Nanobody design against a thioredoxin-like fold protein

The target is a thioredoxin-like fold domain-containing protein from Eubacteriales.

Target sequence, possibly one domain of the protein: MEIKLLGAKGCKVCQGLEQTLFDVLAELGVAAAVDKIDGVDDMVRYDVFALPGLVVNGQVKVSGRVPSKHEIAIWIKDASNAVG

Starting nanobody, numbered sequentially along the chain: EVQLVESGGGLVQAGGFLRLSCELRGSTFSDYNMAWFRQAPGKEREFVAGMGYIALYAEFVKGRFTISRDNAKSTVYLQMSSLKPEDTAIYFCARSSTSGYGRSGGSGIYWGRGTQVTVSS

Backbone model:
Amino acid sequence: MEIKLLGAKGCKVCQGLEQTLFDVLAELGVAAAVDKIDGVDDMVRYDVFALPGLVVNGQVKVSGRVPSKHEIAIWIKDASNAVG
Amino acid sequence: EVQLVESGGGLVQAGGFLRLSCELRGSTFSDYNMAWFRQAPGKEREFVAGMGYIALYAEFVKGRFTISRDNAKSTVYLQMSSLKPEDTAIYFCARSSTSGYGRSGGSGIYWGRGTQVTVSS
């Protein structure tokens, strides 16, 4: 499972999303490759131009808002099941 | 049915200012991130500014442009100041959802028709 965190230096809400993501991964016992992306060029490659952003296995789950812990858990569970 | 309508472009002298507007029609505005891109003749379209939870700016902006939005008017703005001839381009409004989207044969971004900005030296 690959996860991309889209953020910027000094983005406090992006840092909060990172912490929530790691909490969910730990609670679910899921191993994932988490990569932090902070370049505008890279964000545009994902069709993302608003922060924070979360991409799971190449699919944009959220951009421009902070997702709930529950939403993140659903996305991680779905990706772990490899359903669709 | 969904339309992005840009306005406010024109001809200005170097050092001048313009305010671009982009209205989203045919959809609820609050669920979308808004952005401005530009394309000069013979060049690739490039990101200028984006507005979601926080504002993002391309490096070349260097504090000269400010993006803002008015959700009640379903409108995003680009306030441009200290304009340079190199800012001459067609400026496009763009939107994307704040919630998940897949690629559909291309980008997940909806584009406006653009508004011309010309900065004379």
């Amino acid at each position: 499972m690959e996860i991309k965190l889209l953020g910027a230096k000094g983005c406090k809400v992006c840092q909060g999303l990172e912490q929530t993501l790691f909490d969910v991964l730990a609670e679910l016992g899921v191993a994932a490759a988490v990569d932090k992306i902070d370049g505008v060029d890279d964000m545009v490659r994902y069709d993302v131009f608003a922060l924070p952003g979360l991409v799971v296995n190449g699919q944009v789950k959220v951009s421009g808002r902070v997702p709930s812990k529950h939403e993140i858990a659903i996305w991680i569970k779905d990706a772990s099941n490899a359903v669709g | 049915e969904v339309q992005l309508v840009e306005s406010g472009g024109g001809l200005v002298q170097a050092g001048g200012f313009l305010r671009l507007s982009c209205e989203l029609r045919g959809s609820t505005f609050s669920d979308y991130n808004m952005a401005w891109f530009r394309q000069a003749p013979g060049k690739e379209r490039e990101f200028v500014a984006g507005m979601g939870y926080i504002a993002l700016y391309a490096e070349f902006v260097k504090g000269r442009f400010t993006i803002s939005r008015d959700n009640a008017k379903s409108t995003v703005y680009l306030q441009m100041s200290s304009l340079k001839p190199e800012d001459t381009a067609i400026y496009f409004c763009a939107r994307s959802s704040t919630s998940g989207y897949g690629r559909s044969g291309g980008s997940g971004i909806y584009w406006g028709r653009g508004t011309q900005v010309t900065v004379s030296s």

All structures and binding outcomes described here come from computation, and none has been measured.

The first variant makes A35D, Y53L and S107I in the nanobody and is predicted to diminish binding sharply, with no reliable pose. In the parent, A35 in CDR1 rests against target F49, while Y53 in CDR2 touches target V13 and forms a backbone hydrogen bond with target G64. S107 in CDR3 has no steady partner. A carboxylate beside the F49 ring is a plausible cause, although the three mutations cannot be separated.

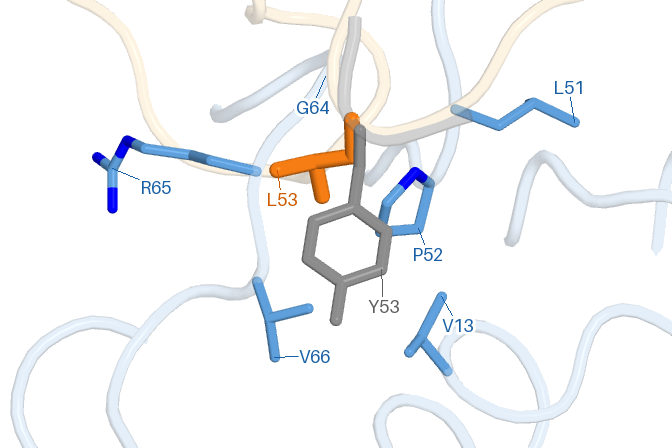
Y53L laid onto the parent's pose near target V13, P52 and G64, with the old side chain gray, the new one orange and target residues blue. Dashes in these pictures mark polar contacts in a single prediction; a bond that most other predictions lack is treated as absent in the text.

With N33V alone in CDR1, the modelled interface improves. The asparagine lay against target F49 and A50 and hydrogen-bonded to target S63; valine keeps only the nonpolar contacts. In CDR2, I54 gains a backbone hydrogen bond with target L51 and L56 reaches target A50, while in CDR3, T98 and S99 lose their links to target S63 and R65. A compact hydrophobic group apparently serves this spot better than the amide did. This variant becomes the parent.

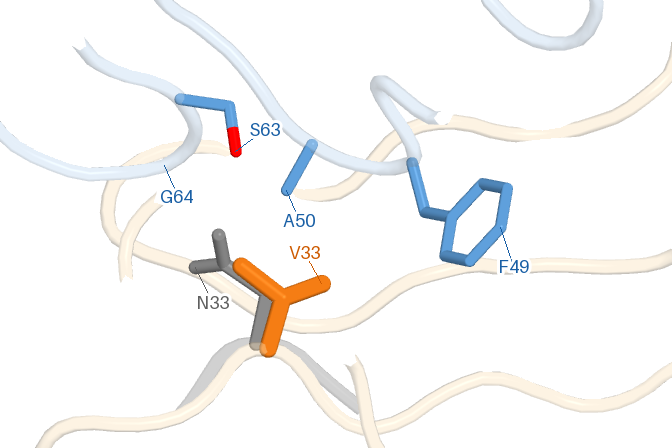
N33V beside target F49, A50 and S63.

Combining V33Y, M51K, G100Y and S104Y is predicted to diminish binding greatly, and the complex cannot be placed with confidence. Nanobody V33 sat against target F49 and A50, which M51 in CDR2 only grazed. In CDR3, G100 brushed the target's V60–V62 strand and S104 had no lasting contact. A large ring or a lysine charge may fit poorly near F49, but no single mutation can be blamed.

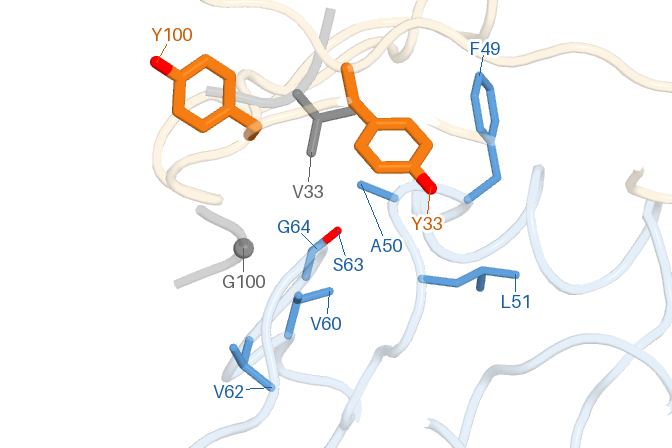
V33Y and G100Y with target F49, A50, V60 and V62.

The modelled interface deteriorates with I54L, A58G, S107G and I109T. In CDR2, L54 keeps the isoleucine's packing and backbone hydrogen bond with target L51, and position 58 still just reaches target V40. Position 107 remains unengaged, and V33 picks up target G64. The clearest loss is in CDR3, where I109 leaned on target F49 and the smaller, more polar threonine hardly meets it. Reduced cover for that ring may explain the decline.

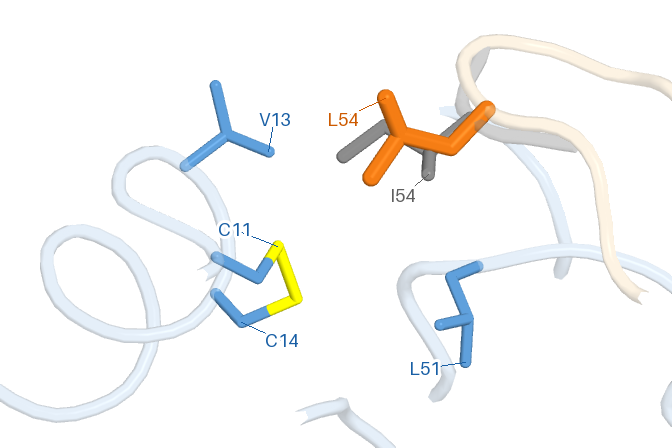
I54L among target C11, V13, C14 and L51.

Next come L56R and Y57V in CDR2, with S104I and G105L in CDR3. They are predicted to diminish binding severely, leaving no dependable pose. The parent's L56 nestles among target V40, M43, F49, A50 and L51, whereas Y57 only skims V40 and the two CDR3 residues lack steady contacts. Putting a charged arginine into so hydrophobic a site is the likeliest problem.

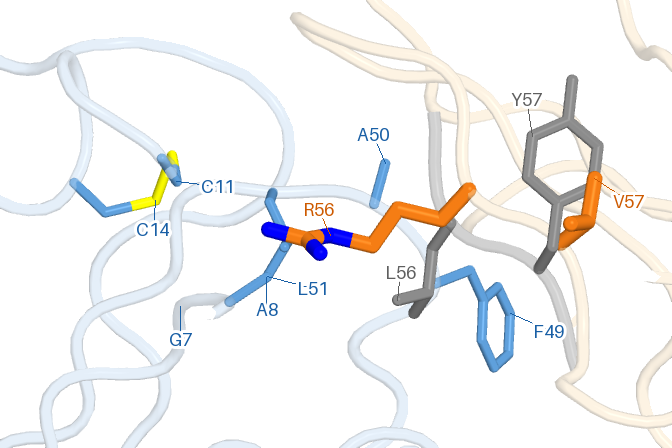
L56R and Y57V overlaid on the parent's pose near target F49, A50 and L51.

When Y53F is paired with S99T, the modelled interface deteriorates badly and the pose becomes uncertain. Nanobody Y53 covered target V13, P52 and V66 and bonded to G64 through its backbone; S99 lightly touched target V62, S63 and R65. Removing a hydroxyl and adding a methyl are modest changes, and these contacts do not explain so large an effect.

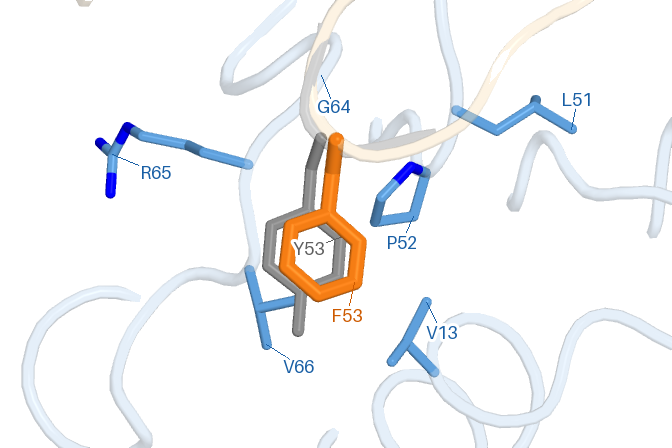
Y53F next to target V13, P52 and V66.

V33L, on its own, is predicted to diminish binding steeply, with no trustworthy placement of the nanobody. Valine fitted against target F49 and A50, and leucine is similarly nonpolar but extends farther. Position 33 therefore seems limited by size and shape, which would also fit the earlier result with tyrosine.

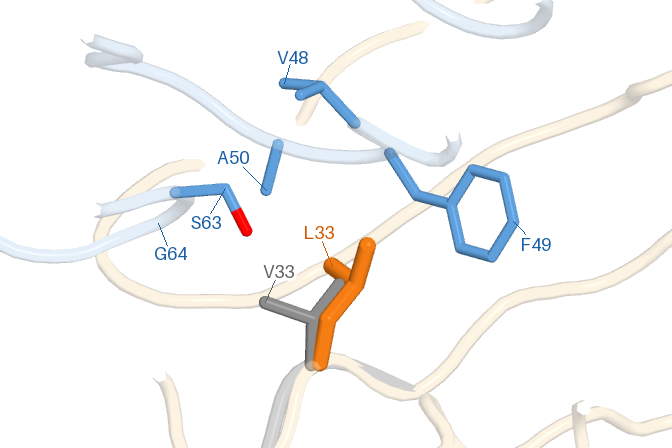
V33L superimposed on the parent's pose beside target F49, A50 and S63.

A variant carrying Y53F, G102S and G105P leaves predicted binding about the same, and the parent stays. F53 retains target V13 and V66 and the backbone bond to G64, though it loses P52. Neither CDR3 position engages the target before or after. The tyrosine hydroxyl looks dispensable here, which points toward S99T, or the pairing, as the source of the earlier decline with Y53F.

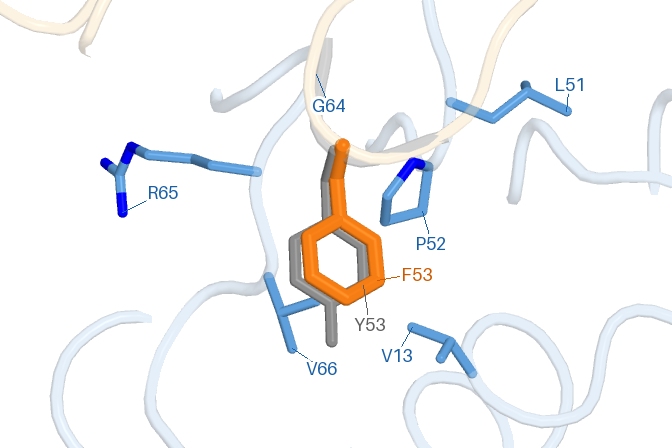
Y53F with target V13, P52, G64 and V66.

Together, I54L, G102E and S104G are predicted to boost binding, and all three are carried forward. L54 meets target L51 just as isoleucine did, and positions 102 and 104 still have no steady partner. The gains lie elsewhere in CDR3: T98 recovers its backbone bond with target S63 and its contact with R65, and G100 pairs with the backbone of target K61. The loop may settle better along this strand, though which mutation helps is unresolved.

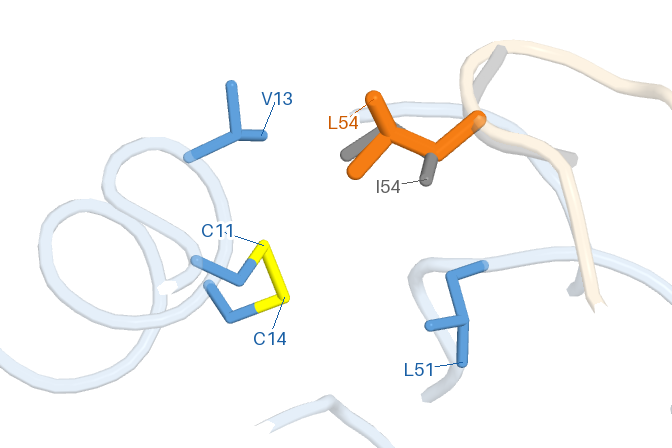
I54L beside target V13, C14 and L51.

Rewriting CDR3 with S96Y, S97A, T98I and G100L makes the modelled interface deteriorate drastically, and no convincing pose remains. Nanobody S96 touched target F49, S97 grazed target S63, and T98 and G100 made the backbone bonds to S63 and K61. Such bonds need no particular side chain, but they do need the loop in position, and several bulkier residues at once may displace it.

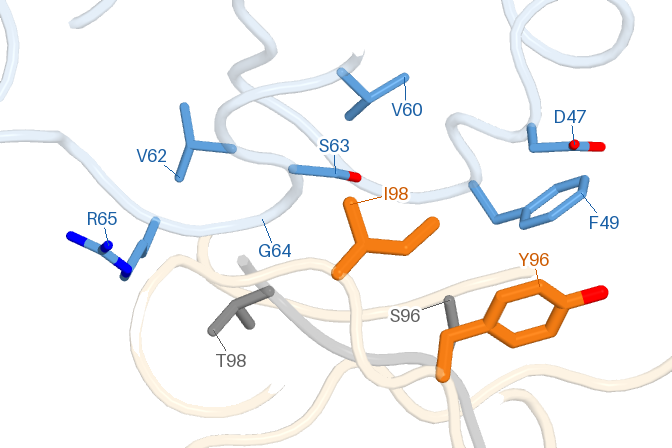
T98I and S96Y near target F49, S63 and R65.

G50D, L56E and G100R are predicted to diminish binding heavily, to the point that the docking is unreliable. In CDR2, G50 lay at the edge of target F49 and A50, and L56 filled the hydrophobic patch spanning V40, M43 and L51. G100 paired with target K61. Two carboxylates would probably be costly to shield from water against that patch, and R100 might also be repelled by K61.

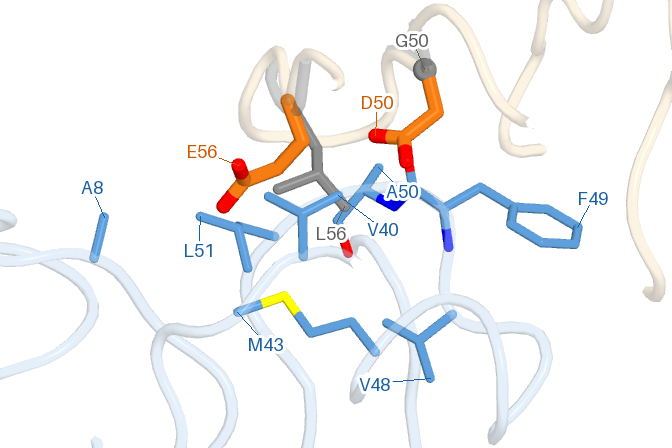
L56E and G50D placed on the parent's pose near target V40, M43, F49 and L51.

With T98H and S107R in CDR3, the modelled interface is neither better nor worse overall, so neither mutation is kept. Histidine preserves the threonine's backbone bond with target S63 and its contact with R65, adds further hydrogen bonds to S63, and reaches G64. R107 finds no steady partner. The extra bonds may merely replace ones otherwise made to water.

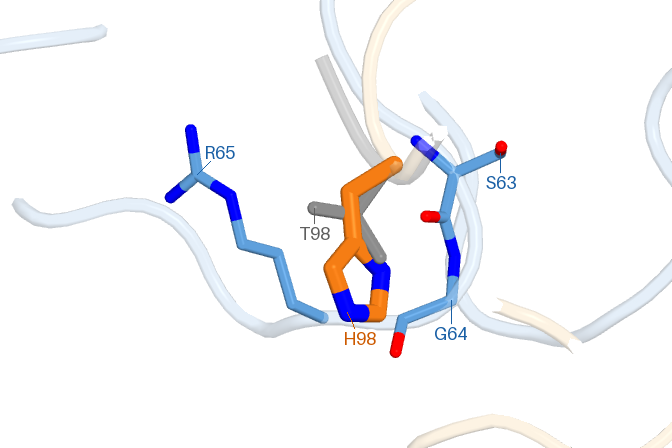
T98H against target S63, G64 and R65.

For L54Y, L56F, A58I and T98A, the modelled interface deteriorates profoundly and its geometry is left in doubt. Nanobody L54 lay on target L51, L56 occupied the adjoining patch, A58 skirted target V40, and T98 met target S63 and R65. Enlarging three CDR2 residues may overcrowd the site, while alanine removes much of the side chain facing R65.

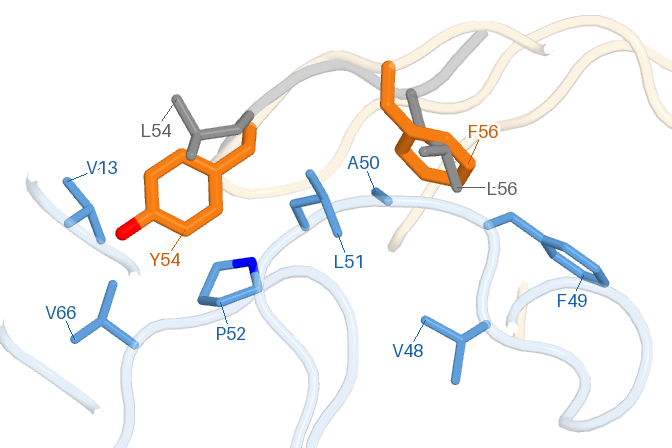
L56F and L54Y laid onto the parent's pose around target F49, A50, L51 and P52.

Y53I, made with the reversion G104S, is predicted to boost binding and gives a new parent. Isoleucine gives up the tyrosine's contacts with target V13 and V66, keeps P52 and the backbone bond with G64, and adds R65. Nanobody L54 loses its backbone bond with target L51, and S104 remains unengaged. A shorter, branched side chain may fit more closely between P52 and R65, although an indirect effect of S104 cannot be excluded.

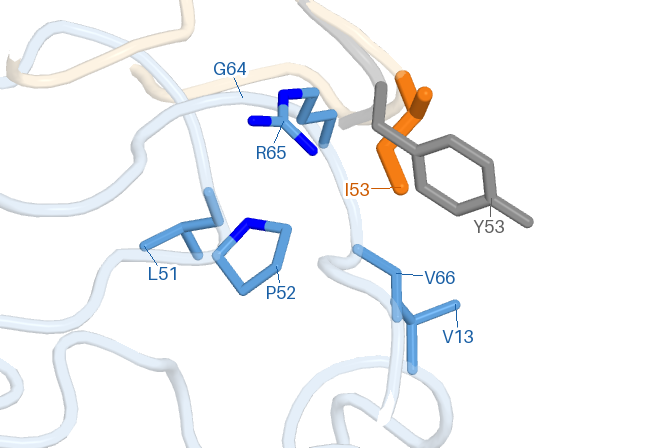
Y53I near target P52, G64 and R65.

The modelled interface deteriorates after I53F, S97R and T98R. F53 keeps the bond to target G64 but trades P52 and R65 for V13 and V66. R97 loses the backbone hydrogen bond that serine made to target S63. R98 forfeits the threonine's bonds to S63 and R65 and brings a positive charge close to R65, so repulsion probably contributes.

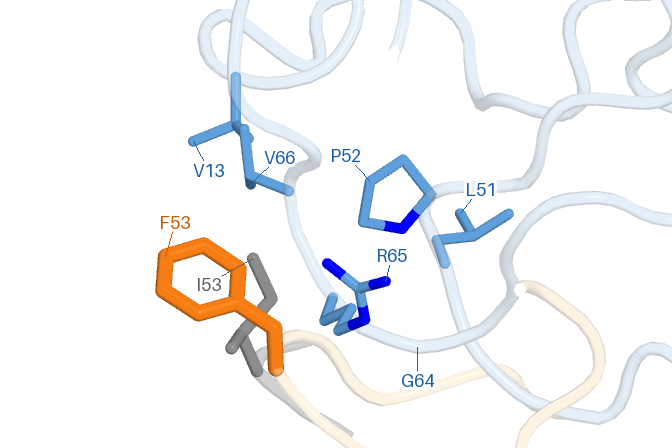
I53F among target V13, P52, R65 and V66.

A variant with Y57N, S96R, G100Y and the reversion E102G is predicted to boost binding, and it replaces the parent. G100 offered only a backbone bond to target K61. Y100 keeps that bond, lies across target D47 and V60 through S63, and hydrogen-bonds to S63 and the D47 backbone. Nanobody G105 also bonds to D47, and T98 gains target G64. R96 touches target F49 as serine did, N57 still only grazes target V40, and position 102 stays free. Y100 is the likeliest contributor, though it is not isolated; its earlier appearance in a much poorer variant suggests that the accompanying mutations matter.

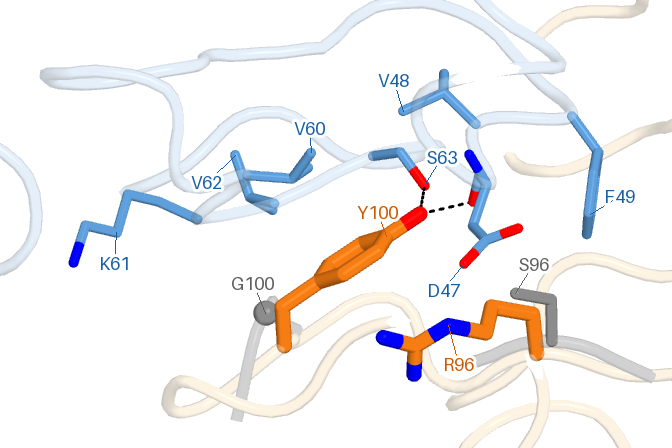
G100Y and S96R with target D47, F49, V60, K61 and S63.

Introducing I53N, L56M, R96F and S99W is predicted to diminish binding dramatically, and no pose is well supported. Nanobody I53 lay against target P52 and R65, L56 sat in the hydrophobic patch, R96 touched target F49, and S99 hydrogen-bonded to R65. Asparagine offers less nonpolar surface, and tryptophan is far bulkier than serine and lacks its hydroxyl. Either could matter, as could the other two mutations.

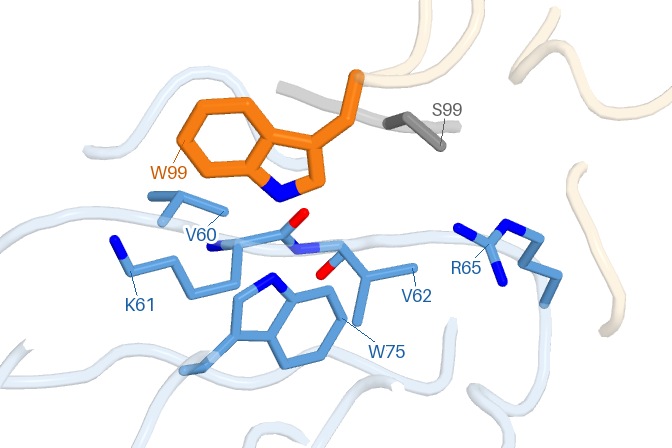
S99W overlaid on the parent's pose near target V62, R65 and W75.

The best design overall carries N33V, Y53I, I54L, Y57N, S96R and G100Y. Its interface is confidently modelled, and it is predicted to bind far better than the starting nanobody.

Final sequence: EVQLVESGGGLVQAGGFLRLSCELRGSTFSDYVMAWFRQAPGKEREFVAGMGILALNAEFVKGRFTISRDNAKSTVYLQMSSLKPEDTAIYFCARRSTSYYGRSGGSGIYWGRGTQVTVSS

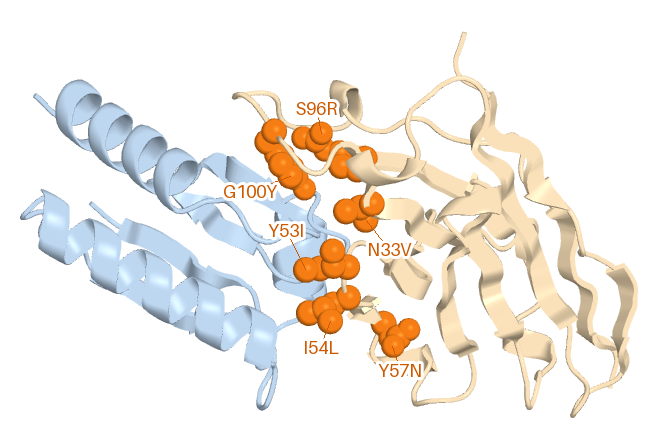
The whole final complex, with the target pale blue, the nanobody pale orange and side chains that differ from the start as orange spheres.

The predictions favor close-fitting, mostly nonpolar cover around target F49, supplied by nanobody V33, A35, framework F37 and F47, L56, R96 and I109. Position 33 has the most direct evidence, with valine preferred to asparagine and strongly preferred to leucine. In CDR2, the models favor leucine at 56 for the patch formed by target V40, M43, A50 and L51, an aliphatic residue at 54 against L51, and isoleucine at 53 against P52 and R65, with its backbone bonded to G64.

In CDR3, they favor backbone pairing with target K61 and S63, a tyrosine at 100 spanning that strand and D47, and a neutral polar residue at 98 with serine at 99 facing R65. Positions 102, 104 and 107 make no steady contact and appear more permissive. The predictions discourage extra bulk at 33, crowding of CDR2, charges at 35, 50 or 56, and a positive side chain at 98 beside R65. Apart from position 33, these preferences are inferred from mutations made in combination.